The starting design is an antibody Fv directed at Gp85 from Ormenosvirus. Its heavy-chain loops gather around a short target loop and the strands flanking it, while the light chain lies against another strand and reaches the target's C-terminal end.

Target sequence: MVFQHGDVYHYQQYKGFINWVGKEYITLCIRQTLKEDRLQLDSKSKYVQVNVCIFPQNWDKLIKSNETLSDIFP

Starting design: VH: QVQLVQSGAEVKKPGASVKVSCKASGYTFTDYDINWVRQAPGQGLEWMGLIMFQLGQINYAQKLQGRVTMTTDTSTSTAYMELRSLRSDDTAVYYCAREGIGETLAYWGQGTLVTVSS VL: DIQMTQSPSSLSASVGDRVTITCKASQNIYKDLGWYQQKPGKAPKRLIYSASTLASGVPSRFSGSGSGTEFTLTISNLQPEDFATYYCQQSWDFISTFGQGTKLEIK

Backbone model:
Amino acid sequence: MVFQHGDVYHYQQYKGFINWVGKEYITLCIRQTLKEDRLQLDSKSKYVQVNVCIFPQNWDKLIKSNETLSDIFP
Amino acid sequence: QVQLVQSGAEVKKPGASVKVSCKASGYTFTDYDINWVRQAPGQGLEWMGLIMFQLGQINYAQKLQGRVTMTTDTSTSTAYMELRSLRSDDTAVYYCAREGIGETLAYWGQGTLVTVSS
Amino acid sequence: DIQMTQSPSSLSASVGDRVTITCKASQNIYKDLGWYQQKPGKAPKRLIYSASTLASGVPSRFSGSGSGTEFTLTISNLQPEDFATYYCQQSWDFISTFGQGTKLEIK
Repeated sequence: MVFQHGDVYHYQQYKGFINWVGKEYITLCIRQTLKEDRLQLDSKSKYVQVNVCIFPQNWDKLIKSNETLSDIFP
Repeated sequence: QVQLVQSGAEVKKPGASVKVSCKASGYTFTDYDINWVRQAPGQGLEWMGLIMFQLGQINYAQKLQGRVTMTTDTSTSTAYMELRSLRSDDTAVYYCAREGIGETLAYWGQGTLVTVSS
Repeated sequence: DIQMTQSPSSLSASVGDRVTITCKASQNIYKDLGWYQQKPGKAPKRLIYSASTLASGVPSRFSGSGSGTEFTLTISNLQPEDFATYYCQQSWDFISTFGQGTKLEIK
């Protein structure tokens, strides 16, 4: 199974995009919101994210969506 | 076939505690989050909290913070909800519900009536 | 906490009517909204998830729409079995919130 950053999947109750692809696991970002201006000044990222780590034995439970990243987190 | 079977009705005095169980079957217990929802007679649905297995976290409704504890026993696929310091306005039907796609409540237990009366 | 305001609190309609029920969120919840039907003495039943996606086994006369802060459940061609109480539910902040409910009664 080949994962690409930004592809949208369903996993269990969640829906999100592939945020990171590694040898030991992938992350599915299920929440992404823009930080308030004052929080952005203290951080390397403009976003607050919630990620779910999905290990290889569970990759068959991922169901690819036709949605794009901008469809779910505009 | 997903099934959630709850413990039976309870009658309690004010100040007591109640612990309702919810035995899950038909799926891998830790694959989906479990929510607890209650409904007082003639009233709407009130969310109490959820256990998030994937995120390793438990969130409680702010109104109930400090009085509610939610636990699980994965060896028996059972979720528990304990409500302490009961008051008469805690009289309600208590539901467990399993999440499904969209983080919505796809499967519900049959409900457990808890009556708190002096 | 995100507040969900549901309207109307009750309405009366006839078999064959089209009705709409609205939920408003106190902040952007994107499409993280579910709709539920409840009949007296029974547990709620999920109708719609992700604001507009019909749950399995739910008749196509039910539809949902909206995103952000305003959401609508529409029931077309009302049937006798549709007279019930309806709830919206958000889960965006991992602290779920229900609307107060809409009781749909037969006229």

All structures and binding outcomes here are computed, with no affinity measurement behind them. Residues are numbered sequentially along each chain, not by an antibody scheme.

In CDR-H3, heavy Gly102 and Glu103 form backbone-to-backbone hydrogen bonds with target Gln13. Target Arg31 makes salt bridges with heavy Glu103 and light Asp32, and hydrogen bonds with the CDR-L3 backbone. Light Phe94 rests on target Ile30, Arg31 and Val50, and heavy Asp31 pairs with target Lys61.

## Mutant 1: light Y30M

Light Tyr30, in CDR-L1, leans on target Pro74. With methionine there, predicted binding is essentially unchanged, and the starting design remains the parent. The methionine spreads over target Ile72, Phe73 and Pro74, but light Trp92 loses its hold on target Arg31 and Phe73. The gain and loss may cancel.

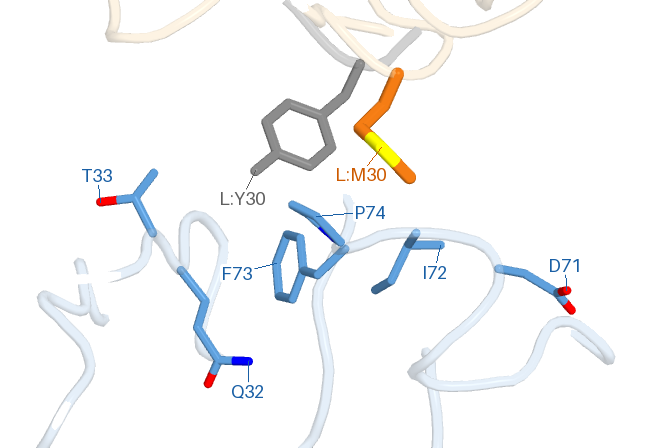
Light Y30M near target Ile72, Phe73 and Pro74, with the old side chain gray, the new one orange and target residues blue. Dashes in these pictures mark polar contacts in a single prediction; the description keeps to bonds found in a majority of the models.

## Mutant 2: heavy E103S

Besides its backbone bond, heavy Glu103 lies against target Gln13 and Tyr14 and pairs with target Arg31. Predicted affinity falls with serine, so the parent stays. The backbone bond survives, but the packing and salt bridge disappear. Serine probably lacks both the reach and the charge this site calls for.

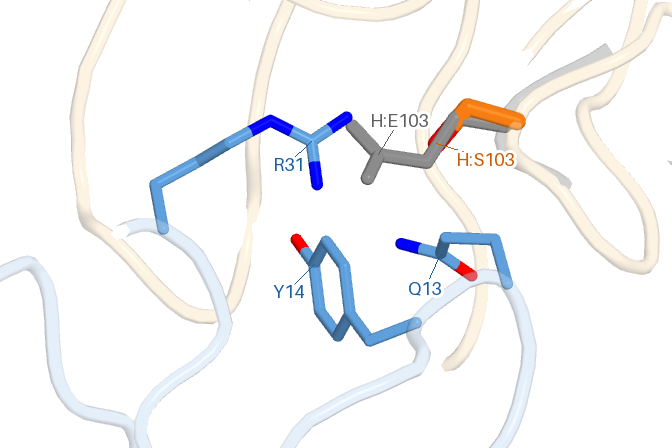
Heavy E103S with target Gln13, Tyr14 and Arg31.

## Mutant 3: heavy Y32H + G100T

Heavy Tyr32, in CDR-H1, covers target Gln12 and Gln13, while heavy Gly100, in CDR-H3, only grazes Gln13. The calculation strongly disfavors the pair, and it is dropped. Histidine still touches target Gln12 and hydrogen bonds to Gln13, and threonine brushes both. These contacts do not explain so large a loss, and neither substitution can be singled out.

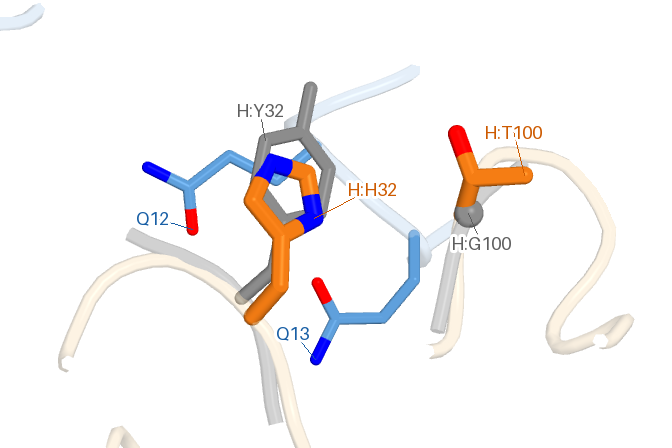
Heavy Y32H + G100T beside target Gln12 and Gln13.

## Mutant 4: heavy E103F

An aromatic ring replaces heavy Glu103, the partner of target Gln13, Tyr14 and Arg31. This mutant is predicted to bind far worse and is set aside. Its placement is too uncertain for contacts to be read. Like serine, phenylalanine removes the charge facing target Arg31, and its bulk may be an added burden.

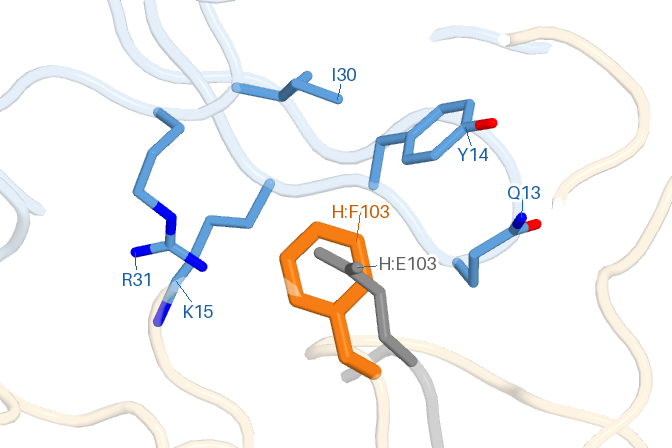
Heavy E103F with target Gln13, Tyr14, Ile30 and Arg31.

## Mutant 5: light S91H

Light Ser91, in CDR-L3, hydrogen bonds to target Arg31 through its backbone. Predicted binding is improved by histidine, and this mutant becomes the parent. The same backbone bond persists, while light Tyr30 leaves target Pro74 and light Trp92 leaves target Phe73. The contacts offer no clear reason for the gain.

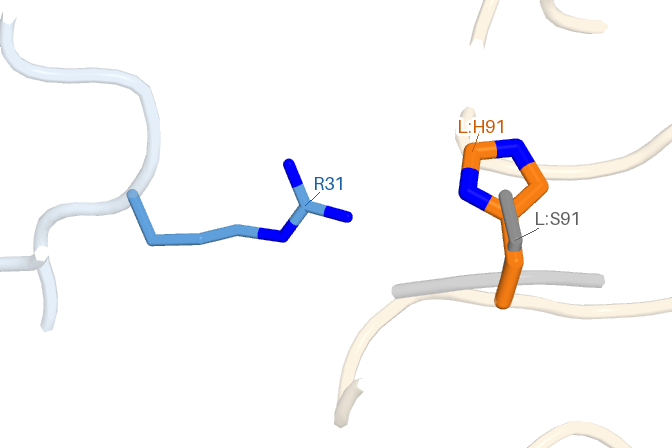
Light S91H next to target Arg31.

## Mutant 6: heavy Y32L + D33E + I101V

Heavy Tyr32 sits on target Gln12 and Gln13, and heavy Asp33 hydrogen bonds to target Gln13 and Tyr14. Heavy Ile101 only skims target His10, Gln12 and Gln13. Together the substitutions are expected to hurt badly, and none is kept. No reliable bound arrangement emerges. Disturbed polar contacts around target Gln13 are one possible cause.

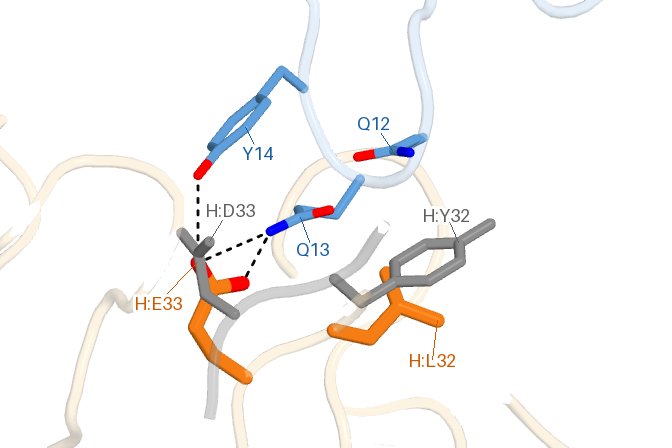
Heavy Y32L + D33E with target Gln12, Gln13 and Tyr14.

## Mutant 7: heavy D31L

Heavy Asp31, in CDR-H1, touches target Gln12 and forms a salt bridge with target Lys61. Leucine reduces predicted binding, leaving the parent in place. It touches both residues but cannot pair with the lysine's charge. That loss seems to outweigh a new hydrogen bond from heavy Tyr32 to target Gln12 and the return of light Tyr30 to target Pro74.

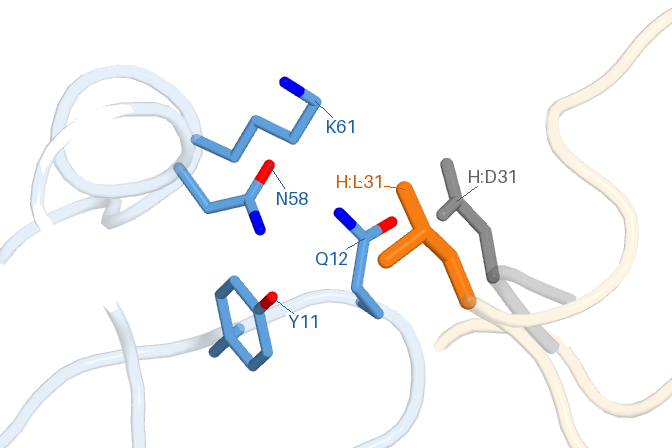
Heavy D31L among target Tyr11, Gln12, Asn58 and Lys61.

## Mutant 8: heavy D31L + heavy E103H + light W92H

Heavy Asp31 and Glu103 pair with target Lys61 and Arg31, respectively. Light Trp92 lies on target Arg31 and Thr33, with a backbone bond to the arginine. Predicted affinity falls steeply, and the mutant is discarded.

Heavy His103 preserves the backbone bond and packing, but both salt bridges are gone. Heavy Leu31 hardly reaches the target, light His92 makes no lasting contact, and target Tyr14 loses heavy Asp33 and Gln54. Light Asp93 picks up a salt bridge with target Arg31, apparently too little to offset the combined losses.

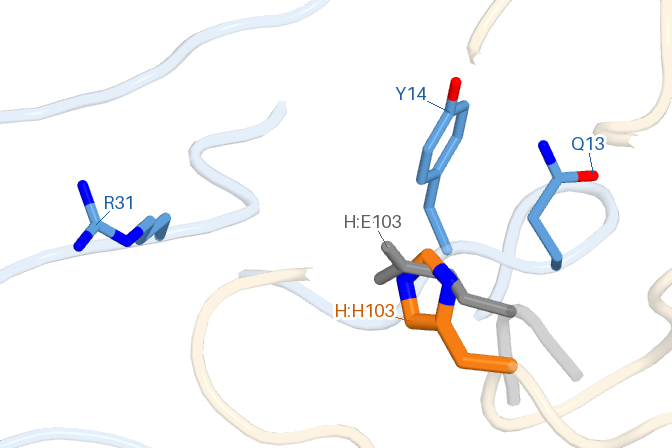
Heavy E103H with target Gln13, Tyr14 and Arg31.

## Mutant 9: heavy D33L + E99Y + G100L

Heavy Asp33 and Glu99 both hydrogen bond to target Gln13, the aspartate also bonding to target Tyr14, while heavy Gly100 makes only glancing contact. Predicted binding is greatly reduced, so the parent stands. The mutant cannot be placed with confidence. Larger, less polar side chains plausibly crowd target Gln13 while depriving it of partners.

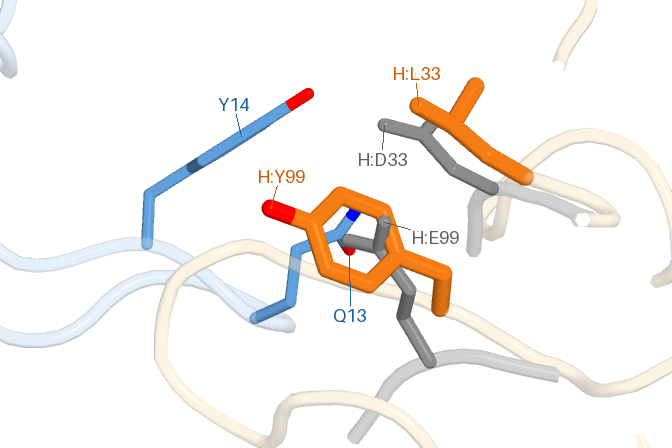
Heavy D33L + E99Y by target Gln13 and Tyr14, with the mutant overlaid on the parent's pose.

## Mutant 10: heavy D31E + E99Q + G102P

Heavy Asp31 meets target Gln12 and Lys61, heavy Glu99 hydrogen bonds to target Gln13, and heavy Gly102 bonds to that glutamine's backbone. The combination is heavily disfavored by the calculation and goes no further.

Heavy Glu31 retains the aspartate's contacts, but heavy Gln99 and Pro102 lose their hydrogen bonds, and light Asp32 parts from target Arg31. Proline has no amide hydrogen and restricts the backbone, which makes it a suspect, though its effect is not isolated.

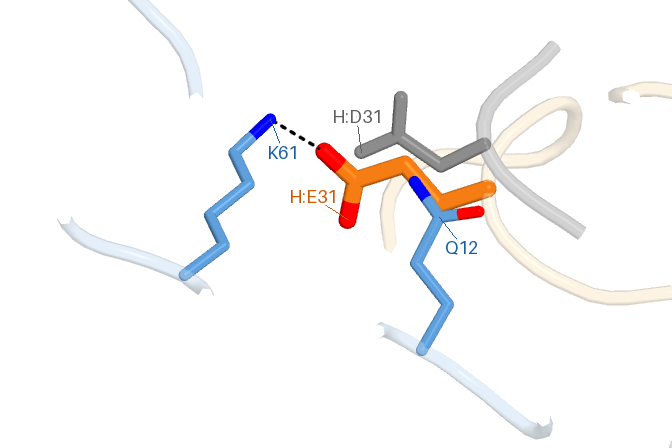
Heavy D31E with target Gln12 and Lys61.

## Mutant 11: heavy G102S + light Y30A

Heavy Gly102 holds the backbone of target Gln13, and light Tyr30 just brushes target Thr33 in this parent. The mutant is predicted to bind worse and is not retained. Serine keeps the backbone bond, and alanine grazes target Ile72 and Pro74. Light Asp32 and Trp92 both disengage from target Arg31, suggesting a shift that either substitution could cause.

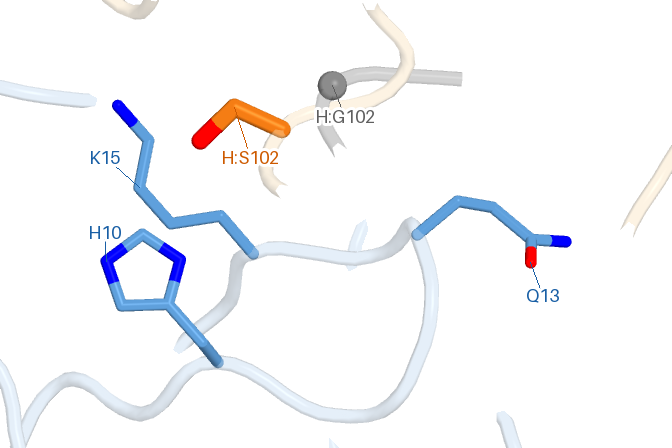
Heavy G102S near target His10, Gln13 and Lys15.

## Mutant 12: light F94I

Light Phe94, in CDR-L3, spans target Ile30, Arg31 and Val50. With isoleucine, predicted affinity falls sharply, so phenylalanine stays. The new side chain reaches only the arginine, which in turn loses light Asp32 and Trp92. Fresh packing by heavy Met52 and light Tyr30 does not compensate. Hydrophobicity alone appears insufficient, and the ring's breadth probably matters for covering this patch.

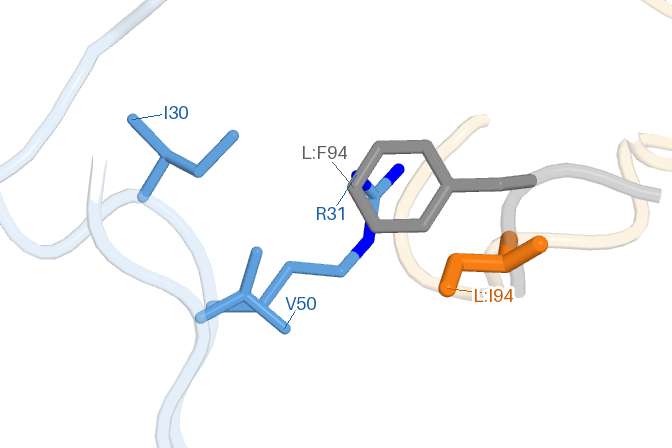
Light F94I with target Ile30, Arg31 and Val50.

## Mutant 13: heavy E99M + light Y30L

Heavy Glu99 lies against target Gln13 and hydrogen bonds to it, while light Tyr30 scarcely meets target Thr33. The pair is expected to help, and it joins light S91H in the new parent.

Methionine stays against target Gln13 without the hydrogen bond, and leucine settles on target Pro74. The light Asp32 salt bridge is lost, as is packing by heavy Asp31 and light Trp92. Avoiding a partly buried charge, or fitting the target's nonpolar end more closely, could account for the gain, but the contributions cannot be separated.

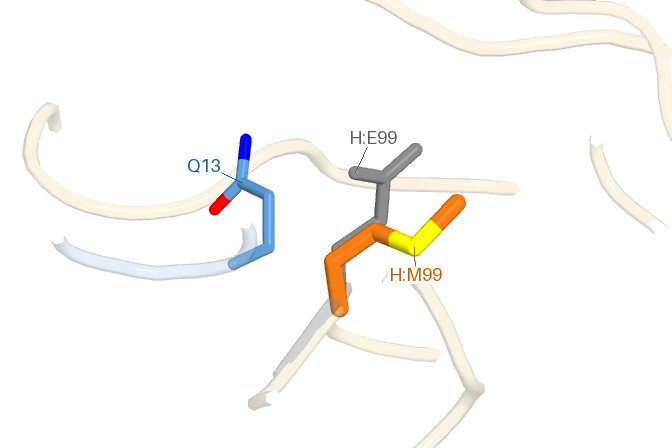
Heavy E99M beside target Gln13.

## Mutant 14: heavy Q54E

Heavy Gln54, in CDR-H2, rests on target Tyr14 and Val52. Glutamate leaves predicted binding about the same, and the parent is retained. It keeps that packing and adds a hydrogen bond to target Gln12. The cost of stripping water from a carboxylate may offset the new bond.

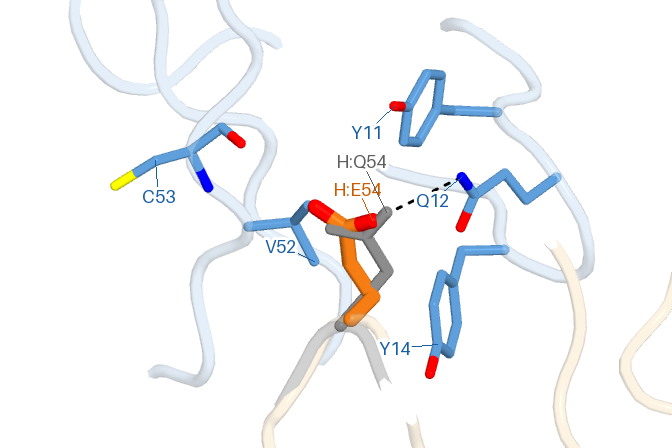
Heavy Q54E among target Tyr11, Gln12, Tyr14 and Val52.

## Mutant 15: heavy Q54L + heavy I58K + light W92Y

Heavy Gln54 touches target Tyr14 and Val52, whereas heavy Ile58, also in CDR-H2, and light Trp92 have no persistent target contact in this parent. Predicted affinity rises, and all three substitutions are carried forward.

Heavy Leu54 contacts target Tyr11 as well as Tyr14 and Val52. Light Tyr92 restores packing and a backbone bond to target Arg31, while heavy Lys58 finds no stable target partner. Heavy Leu55 moves from target Val50 to Val52, and light Leu30 gains target Phe73. Better nonpolar coverage and a renewed hold on the arginine are both plausible reasons, with neither isolated.

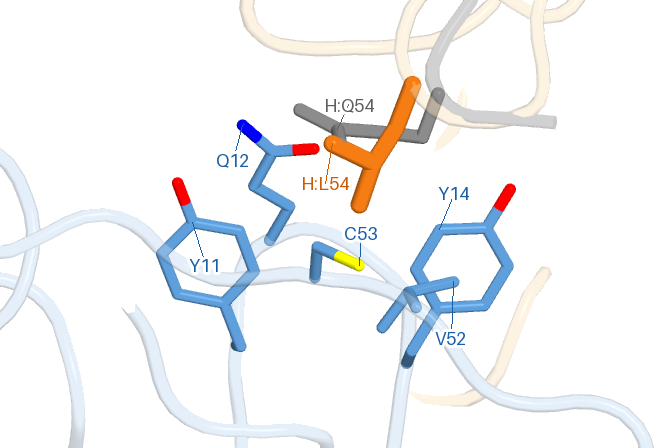
Heavy Q54L among target Tyr11, Gln12, Tyr14 and Val52.

## The resulting design

Mutant 15 is the best design overall and is predicted to bind far better than the start, with a confidently modelled interface. It carries heavy Q54L + I58K + E99M and light Y30L + S91H + W92Y.

Final design: VH: QVQLVQSGAEVKKPGASVKVSCKASGYTFTDYDINWVRQAPGQGLEWMGLIMFLLGQKNYAQKLQGRVTMTTDTSTSTAYMELRSLRSDDTAVYYCARMGIGETLAYWGQGTLVTVSS VL: DIQMTQSPSSLSASVGDRVTITCKASQNILKDLGWYQQKPGKAPKRLIYSASTLASGVPSRFSGSGSGTEFTLTISNLQPEDFATYYCQQHYDFISTFGQGTKLEIK

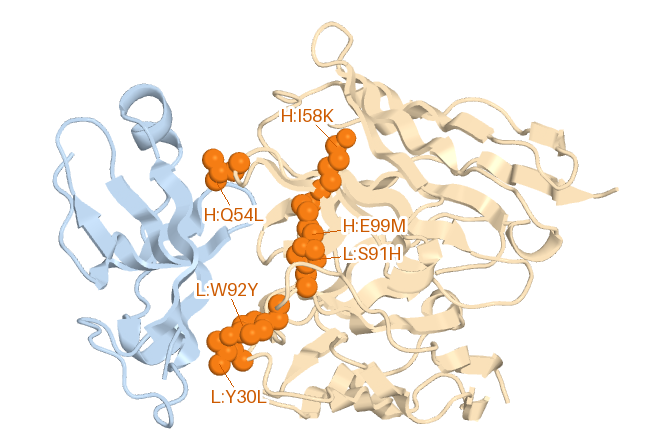
The whole final complex, with the target pale blue, the binder pale orange and side chains that differ from the start as orange spheres.

The predictions favor a binder that holds target Gln13 through the backbone of heavy Gly102 and Glu103, with heavy Tyr32 and Asp33 alongside. They favor acidic side chains at heavy 103 and 31, facing target Arg31 and Lys61. In CDR-L3, light His91 and Tyr92 offer their backbones to target Arg31, and a broad aromatic ring at light 94 covers target Ile30 and Val50.

Around these anchors, the favored designs use nonpolar side chains: leucine at heavy 54 against target Tyr11, Tyr14 and Val52, methionine at heavy 99, and leucine at light 30 by the target's C-terminus. Each is supported only in combination with other substitutions. The light Asp32 salt bridge appears dispensable.

The calculations argue against removing the charge at heavy 31 or 103, or trading the ring at light 94 for a smaller branched side chain. Every mutant that alters heavy Tyr32, Asp33, Gly100 or Gly102 is also disfavored, so these are best preserved, although none is tested alone.